# Mutational analysis of a minibinder designed against Cas2e

Target sequence: MALVVVVTRDVADRFRGYLASVMLEVSTGVYVAPRMNKGVRERTWSVLAEWHRCEPRGSVAMVWRERTRSGVSGSRSWGRR

Starting binder sequence: DNEEKLIKLFMILSYFIGKMEGYAEAGENEKVEELFAQLEKELKKLGFSPTGILTIVLTVIRYVVDDEEEYEEFVEEVKEAFEEFAKE

Backbone model:
Amino acid sequence: MALVVVVTRDVADRFRGYLASVMLEVSTGVYVAPRMNKGVRERTWSVLAEWHRCEPRGSVAMVWRERTRSGVSGSRSWGRR
Amino acid sequence: DNEEKLIKLFMILSYFIGKMEGYAEAGENEKVEELFAQLEKELKKLGFSPTGILTIVLTVIRYVVDDEEEYEEFVEEVKEAFEEFAKE
């Protein structure tokens, strides 16, 4: 289980709809989830990455903190300057 | 821009979660409540709306608190404090 934060910019409307189905929107383009299991987190990223490959515009960044002894575990992003 | 916003938000959450976990492990629950008040202040500085702040705070509580009864007690306390905050 991990705390997940996702930030988007200039992405298609389907990104927002999907992210809102699995996360909480706390500001325009900013989503949080308190305890996302690894399977859901990986599927979420796979969907976002596939959509970007098909329509490469905007940016998405995801970071997460696992509930572990070590704290922060990772991040992923796409979309450049 | 978006990455900078993400980094700032994540750093704030990580800091407060780490402190909260430490205090909870030591049984210092009153210090955990003080950290929630500090977290609210930092989120205001980042420009989050009252609704966004409440959602983020509840997300942190859900992340930190395992016991369902403790979680619901914290949620009620936060909602009451938020109502006071929203009046001002």

The target was the bacterial type I-E CRISPR-associated endoribonuclease Cas2e. The 88-residue binder lay across a largely nonpolar strand surface. Its helix 1 contacted target Leu3, Val5, Val7 and Val63, while a loop and helix 3 covered target Leu24, Val26 and Val32. The end of helix 3 and the following loop met target Arg35, Arg65 and Arg67.

All structures were predicted, and every effect came from comparing modelled interfaces rather than from measurement.

## p.Leu6Phe

The p.Leu6Phe mutant scored below the starting design. In helix 1, binder Leu6 had rested against target Val5, Val7, Ala61 and Val63. Phenylalanine kept these contacts and added target Val6, so the rigid ring may simply have fitted less comfortably.

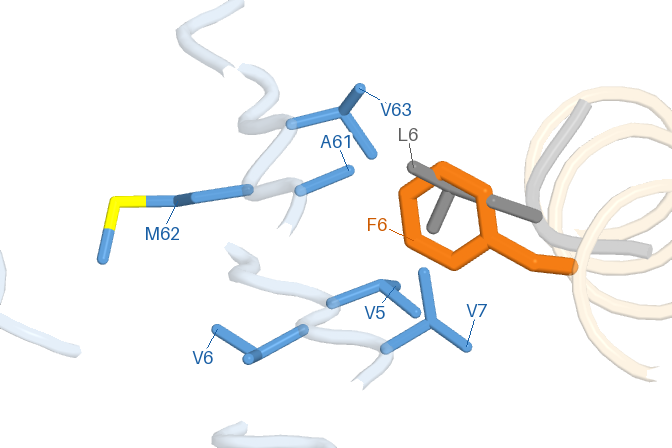
Close-up of p.Leu6Phe near target Val5, Val7, Ala61 and Val63, with the old side chain gray, the new one orange and target residues blue. These views use one predicted model apiece and draw its polar contacts as dashes; only those that persist from model to model count as bonds in the text.

## p.Ile17Leu

This helix 1 mutation was predicted to be strongly deleterious. Binder Ile17 had only grazed target Leu3 and Arg65, yet the leucine mutant could not be placed reliably on the target. Such light contacts did not explain so large an effect.

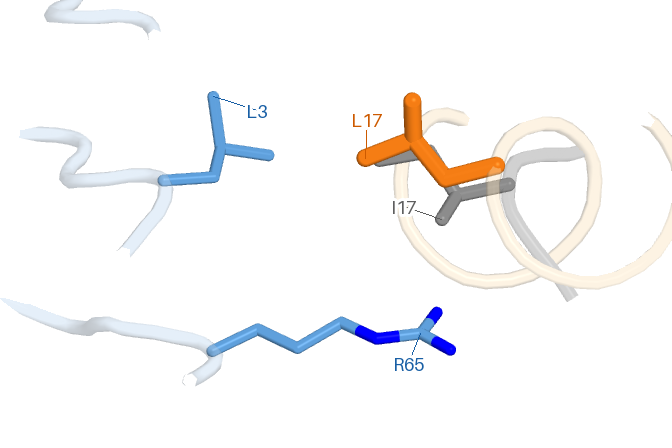
Close-up of p.Ile17Leu with target Leu3 and Arg65.

## p.Val64Phe

The predicted effect of p.Val64Phe was negative. At the end of helix 3, the backbone hydrogen bond from binder Val64 to target Arg67 gave way to marginal contact. Binder Arg62 and Val65 also lost their backbone bonds to target Arg35, and binder Tyr63 lost its packing against target Arg65. The bulky ring probably displaced this segment.

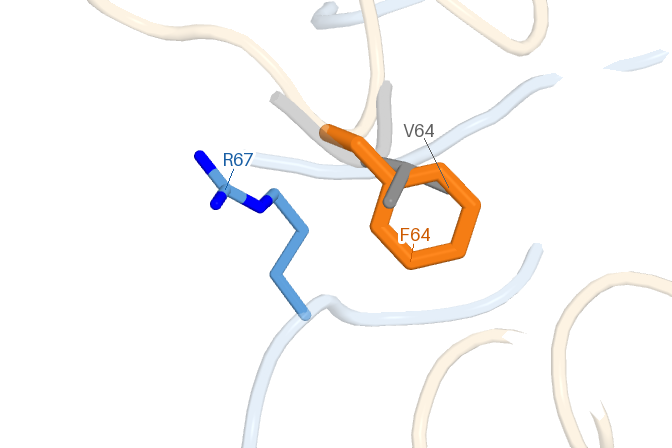
Close-up of p.Val64Phe with target Arg67.

## p.Phe48Glu

The p.Phe48Glu mutant underperformed severely in silico. From its loop, binder Phe48 had covered target Val26 and Ser27; with glutamate, no dependable complex emerged. A carboxylate would be costly to bury against valine and would offer little nonpolar surface.

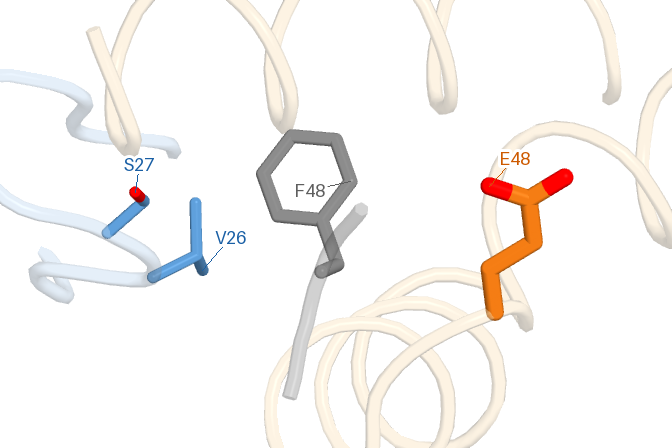
Close-up of p.Phe48Glu, laid onto the earlier design's pose, with target Val26 and Ser27.

## p.Leu13Ile

This mutation was computed to be favorable and became the running best. Both leucine and isoleucine at this helix 1 position contacted target Leu3, but binder Phe48 now also reached target Val30. The altered branching may have let the binder settle more closely onto the strands.

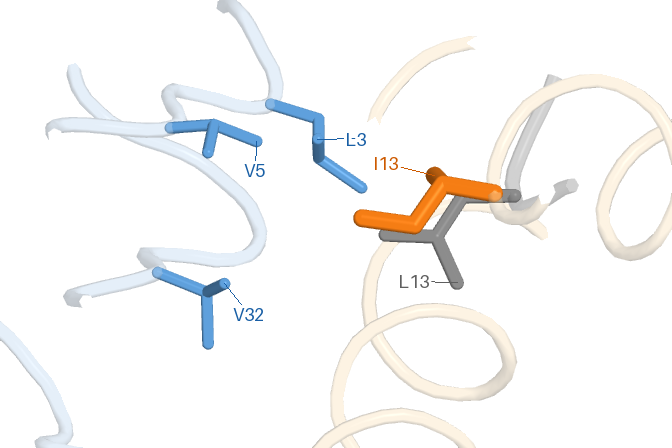
Close-up of p.Leu13Ile with target Leu3, Val5 and Val32.

## p.Leu6Glu

The p.Leu6Glu mutant scored far below the running best. The nonpolar contacts of binder Leu6 were lost to view, as the mutant had no reliable modelled position. Target Val5, Val7, Ala61 and Val63 presumably offered nothing to compensate a buried charge.

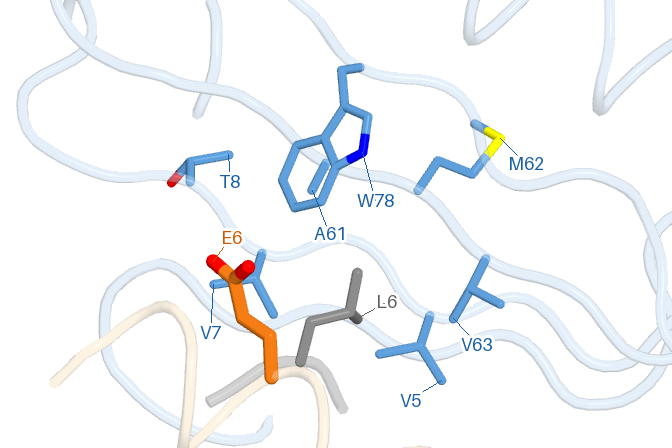
Close-up of p.Leu6Glu, laid onto the earlier design's pose, with target Val5, Val7, Ala61 and Val63.

## p.Asn2Val

Predicted to be beneficial, p.Asn2Val was carried forward alongside p.Leu13Ile. At the start of helix 1, binder Asn2 had touched target Val7 and hydrogen-bonded to its backbone and to target Ser59. Valine traded those bonds for packing against target Val7, Thr8, Arg9 and Ser59, and binder Glu3 gained a hydrogen bond to target Ser77. The broader packing apparently outweighed the lost polar contacts.

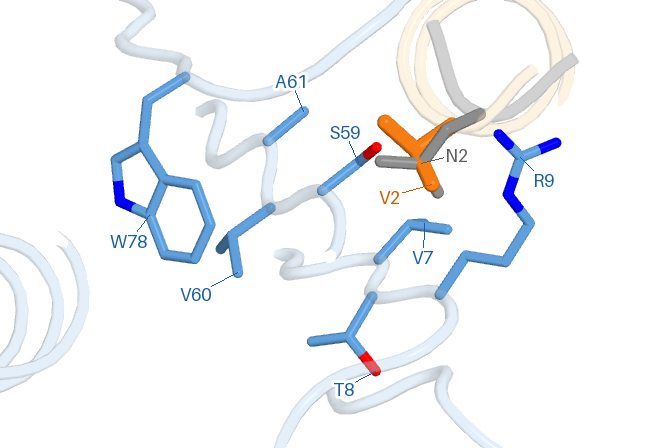
Close-up of p.Asn2Val with target Val7, Thr8, Arg9 and Ser59.

## p.Ile17Thr

The predicted effect here was strongly negative. Binder Ile17 had by now been lying against target Arg65, and threonine hydrogen-bonded to it instead. Binder Glu21 gained a salt bridge to the same arginine and binder Lys5 reached target Val30, but binder Arg62 approached the like charge of target Arg35. Since leucine had also been unfavorable, isoleucine's particular shape seemed to matter.

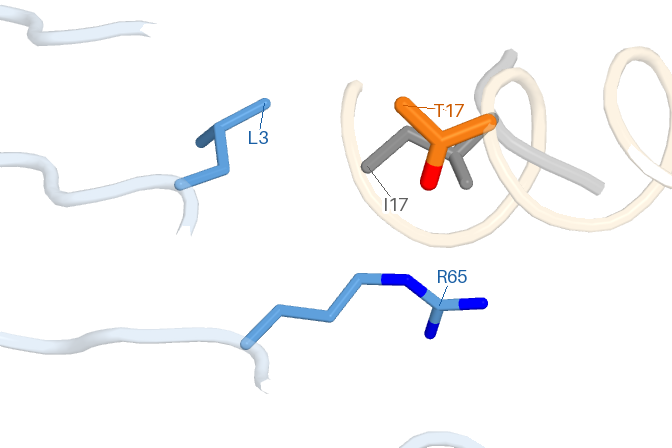
Close-up of p.Ile17Thr with target Leu3 and Arg65.

## p.Val2Leu + p.Phe48Ile + p.Arg62His + p.Val65Thr

This combination fell far below the running best and yielded no trustworthy binding geometry. Previously, binder Val2 had contacted target Val7, Thr8, Arg9 and Ser59, and binder Phe48 had covered target Val26, Ser27 and Val30. Binder Arg62 and Val65 had made backbone bonds to target Arg35. With several regions altered together, no single mutation could be blamed.

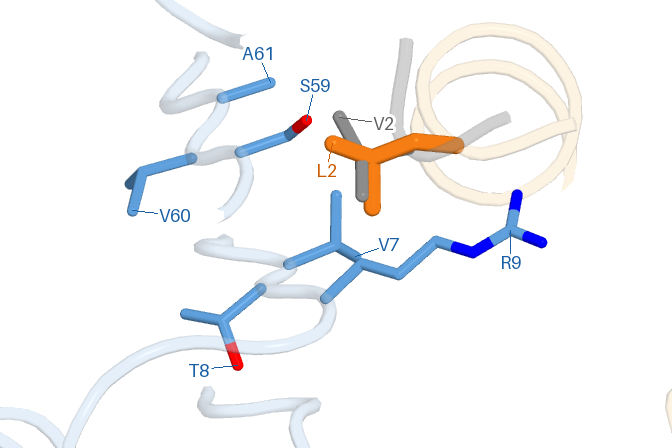
Close-up of p.Val2Leu with target Val7, Thr8, Arg9 and Ser59.

## p.Leu9Thr

The p.Leu9Thr mutant underperformed in silico. In helix 1, binder Leu9 had brushed target Val5 and Val30, whereas threonine brushed only Val5. Although binder Leu6 gained contact with target Val6, the shorter, polar side chain probably suited these valines less well.

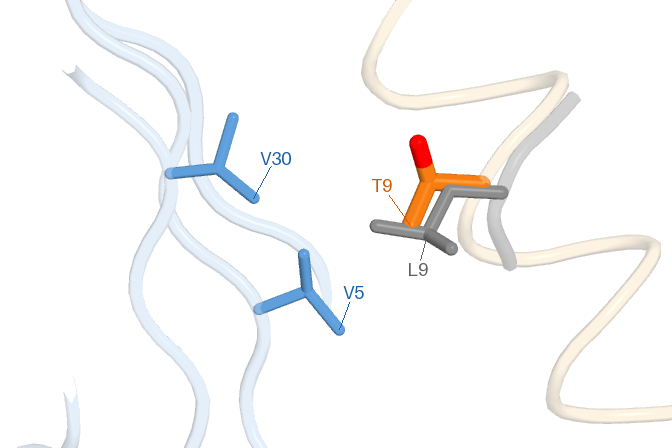
Close-up of p.Leu9Thr with target Val5 and Val30.

## p.Leu6Val

This mutation was predicted to be neutral and was not retained. Valine kept leucine's contacts with target Val5, Val7, Ala61 and Val63 but lost target Met62, while binder Val2 gained target Val60. A smaller aliphatic residue appeared sufficient.

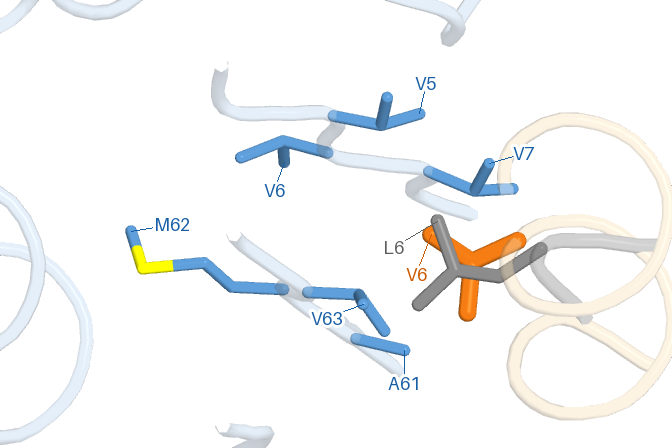
Close-up of p.Leu6Val with target Val5, Val7, Ala61, Met62 and Val63.

## p.Leu6Asp

Aspartate at binder position 6 was computed to be highly unfavorable. Where leucine had nestled among target Val5, Val7, Ala61, Met62 and Val63, the mutant gave no credible complex. As with glutamate, charge on a nonpolar patch was the likely cause.

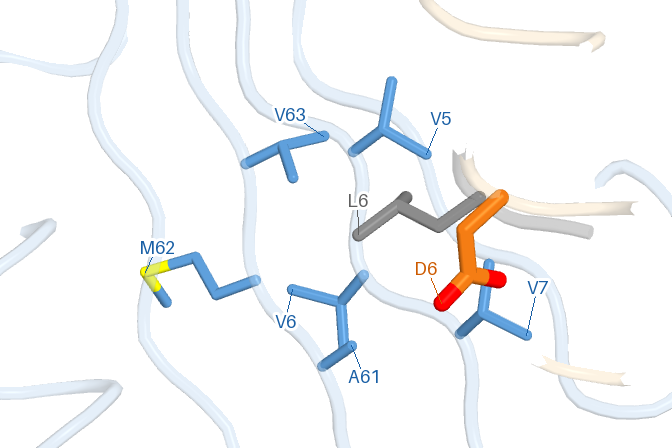
Close-up of p.Leu6Asp with target Val5, Val7, Ala61, Met62 and Val63.

## p.Leu6Ala + p.Phe10Met + p.Asn29Lys + p.Tyr63Phe

This mutant outperformed the running best in silico and replaced it, with all four mutations carried forward. In helix 1, binder Ala6 retained only target Val7 and Val63. Binder Met10 kept phenylalanine's contacts with target Val63, Trp64 and Arg65, lost Ser73, and added Leu3, Val5 and Val72. The flexible methionine may have taken over surface vacated at position 6. Binder position 29, in helix 2, made no persistent target contact before or after.

In helix 3, binder Phe63 kept its packing against target Leu3 and Arg67 and its backbone bond to Arg35. It lost tyrosine's contacts with target Pro34, Arg65 and Glu66, and the backbone bond to Arg67. Elsewhere, binder Ser14 hydrogen-bonded to target Arg65, binder Thr59 reached target Leu3 and binder Val2 reached target Val60, while binder Val65 lost its bond to target Arg35. The gain could not be assigned to any one mutation.

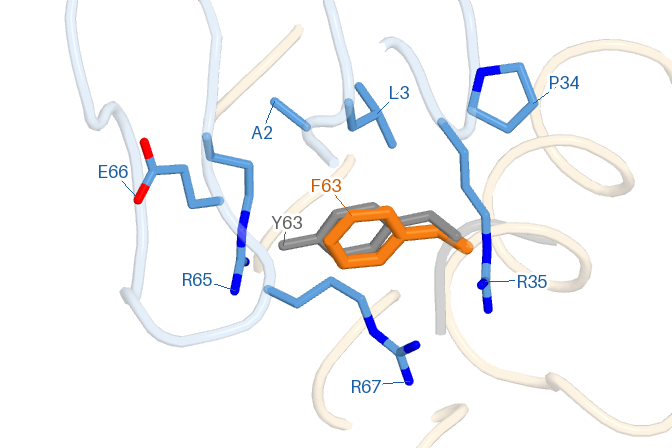
Close-up of p.Tyr63Phe with target Leu3, Pro34, Arg35, Arg65, Glu66 and Arg67.

## p.Thr55Ile

The p.Thr55Ile mutant scored about level with the running best and was set aside. Both residues at this helix 3 position lay against target Leu24 and Val26, so the added hydrophobicity recruited no new partner.

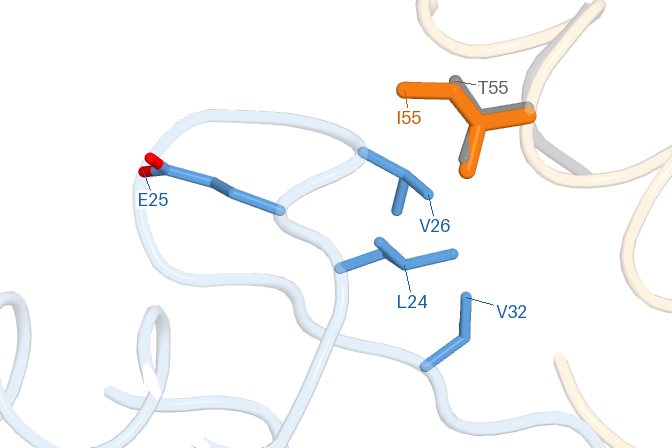
Close-up of p.Thr55Ile with target Leu24 and Val26.

## p.Ile7Phe + p.Met10Ile + p.Ile56Met + p.Val64Phe

Together these mutations were predicted to be strongly deleterious. Binder Phe7 engaged target Val63, Val72 and Ser75, where isoleucine had only skimmed Val63, and binder Met56 added target Val32 to Val26. However, binder Ile10 lost target Val72, and binder Phe64 lost the backbone bond to target Arg67. Binder Ile17, Phe48 and Thr59 also lost contact with target Arg65, Val30 and Leu3, respectively. Having been unfavorable alone, p.Val64Phe plausibly contributed, but its share was unresolved.

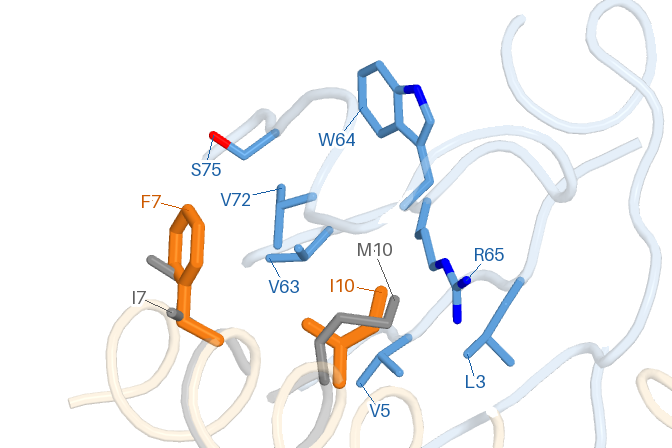
Close-up of p.Met10Ile and p.Ile7Phe with target Leu3, Val5, Val63, Val72 and Ser75.

## p.Ile17Asp

The p.Ile17Asp mutant scored far below the running best. Aspartate replaced isoleucine's packing against target Arg65 with a salt bridge, and binder Thr59 lost contact with target Leu3. As with leucine and threonine, the result suggested a need for isoleucine's combination of shape and nonpolar bulk.

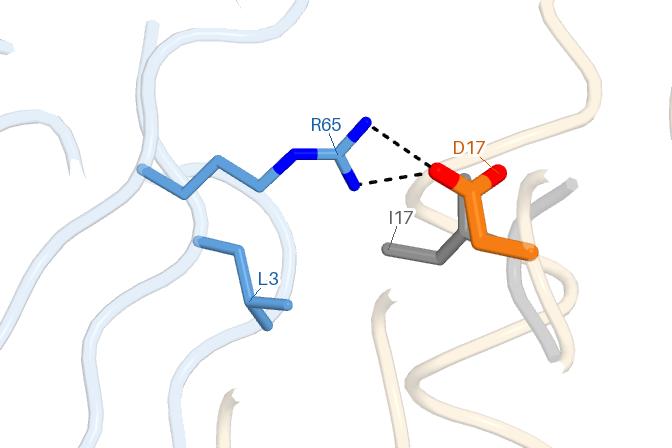
Close-up of p.Ile17Asp with target Leu3 and Arg65.

## p.Asp66Ala

This mutation had no appreciable predicted effect and was not kept. In the loop after helix 3, binder Asp66 had formed salt bridges with target Arg35 and Arg67, whereas alanine only grazed Arg35. These bridges probably contributed little, as is common for ion pairs exposed to water.

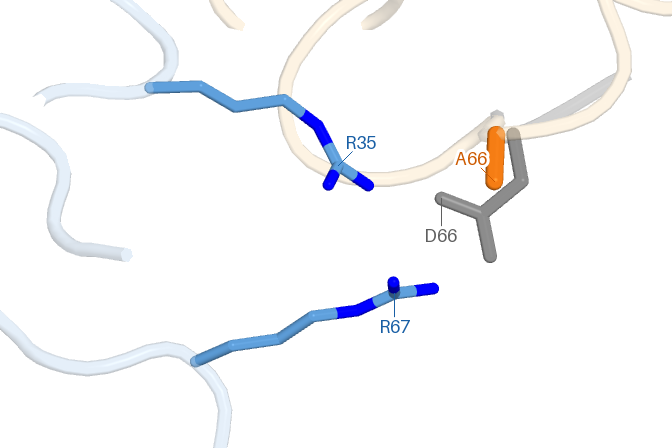
Close-up of p.Asp66Ala with target Arg35 and Arg67.

## Final design and preferences of the target

The best design carried p.Asn2Val + p.Leu6Ala + p.Phe10Met + p.Leu13Ile + p.Asn29Lys + p.Tyr63Phe. It scored far above the starting design, and its interface was predicted with confidence.

Final binder sequence: DVEEKAIKLMMIISYFIGKMEGYAEAGEKEKVEELFAQLEKELKKLGFSPTGILTIVLTVIRFVVDDEEEYEEFVEEVKEAFEEFAKE

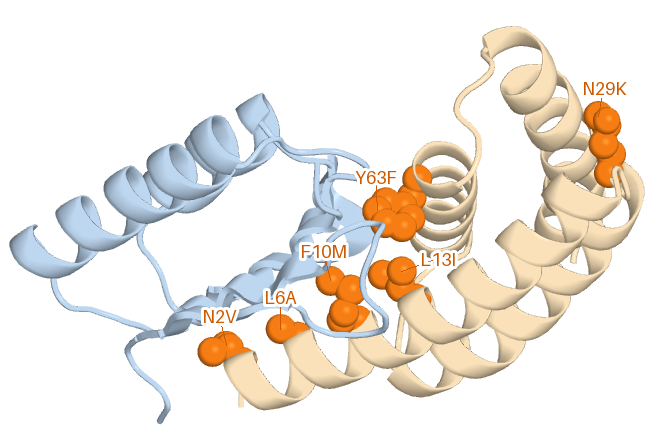
The whole final complex, with the target pale blue, the binder pale orange and side chains that differ from the start shown as orange spheres.

The predictions favored closely fitted nonpolar side chains along binder helix 1: valine at position 2 against target Val7, a small or medium aliphatic residue at 6 against target Val7 and Val63, leucine rather than threonine at 9, isoleucine at 13 against target Leu3, and isoleucine at 17 against target Arg65. Binder Met10 and Phe63 flanked target Leu3 in the best design, although neither mutation was tested alone. Binder Phe48 over target Val26, and backbone hydrogen bonds from the end of helix 3 to target Arg35 and Arg67, completed the favored arrangement. Binder position 55 tolerated isoleucine, and the charge at 66 appeared dispensable.

The predictions disfavored acidic residues at binder positions 6 and 48, phenylalanine at 6 and 64, and every replacement tried for binder Ile17, even those that added a hydrogen bond or salt bridge.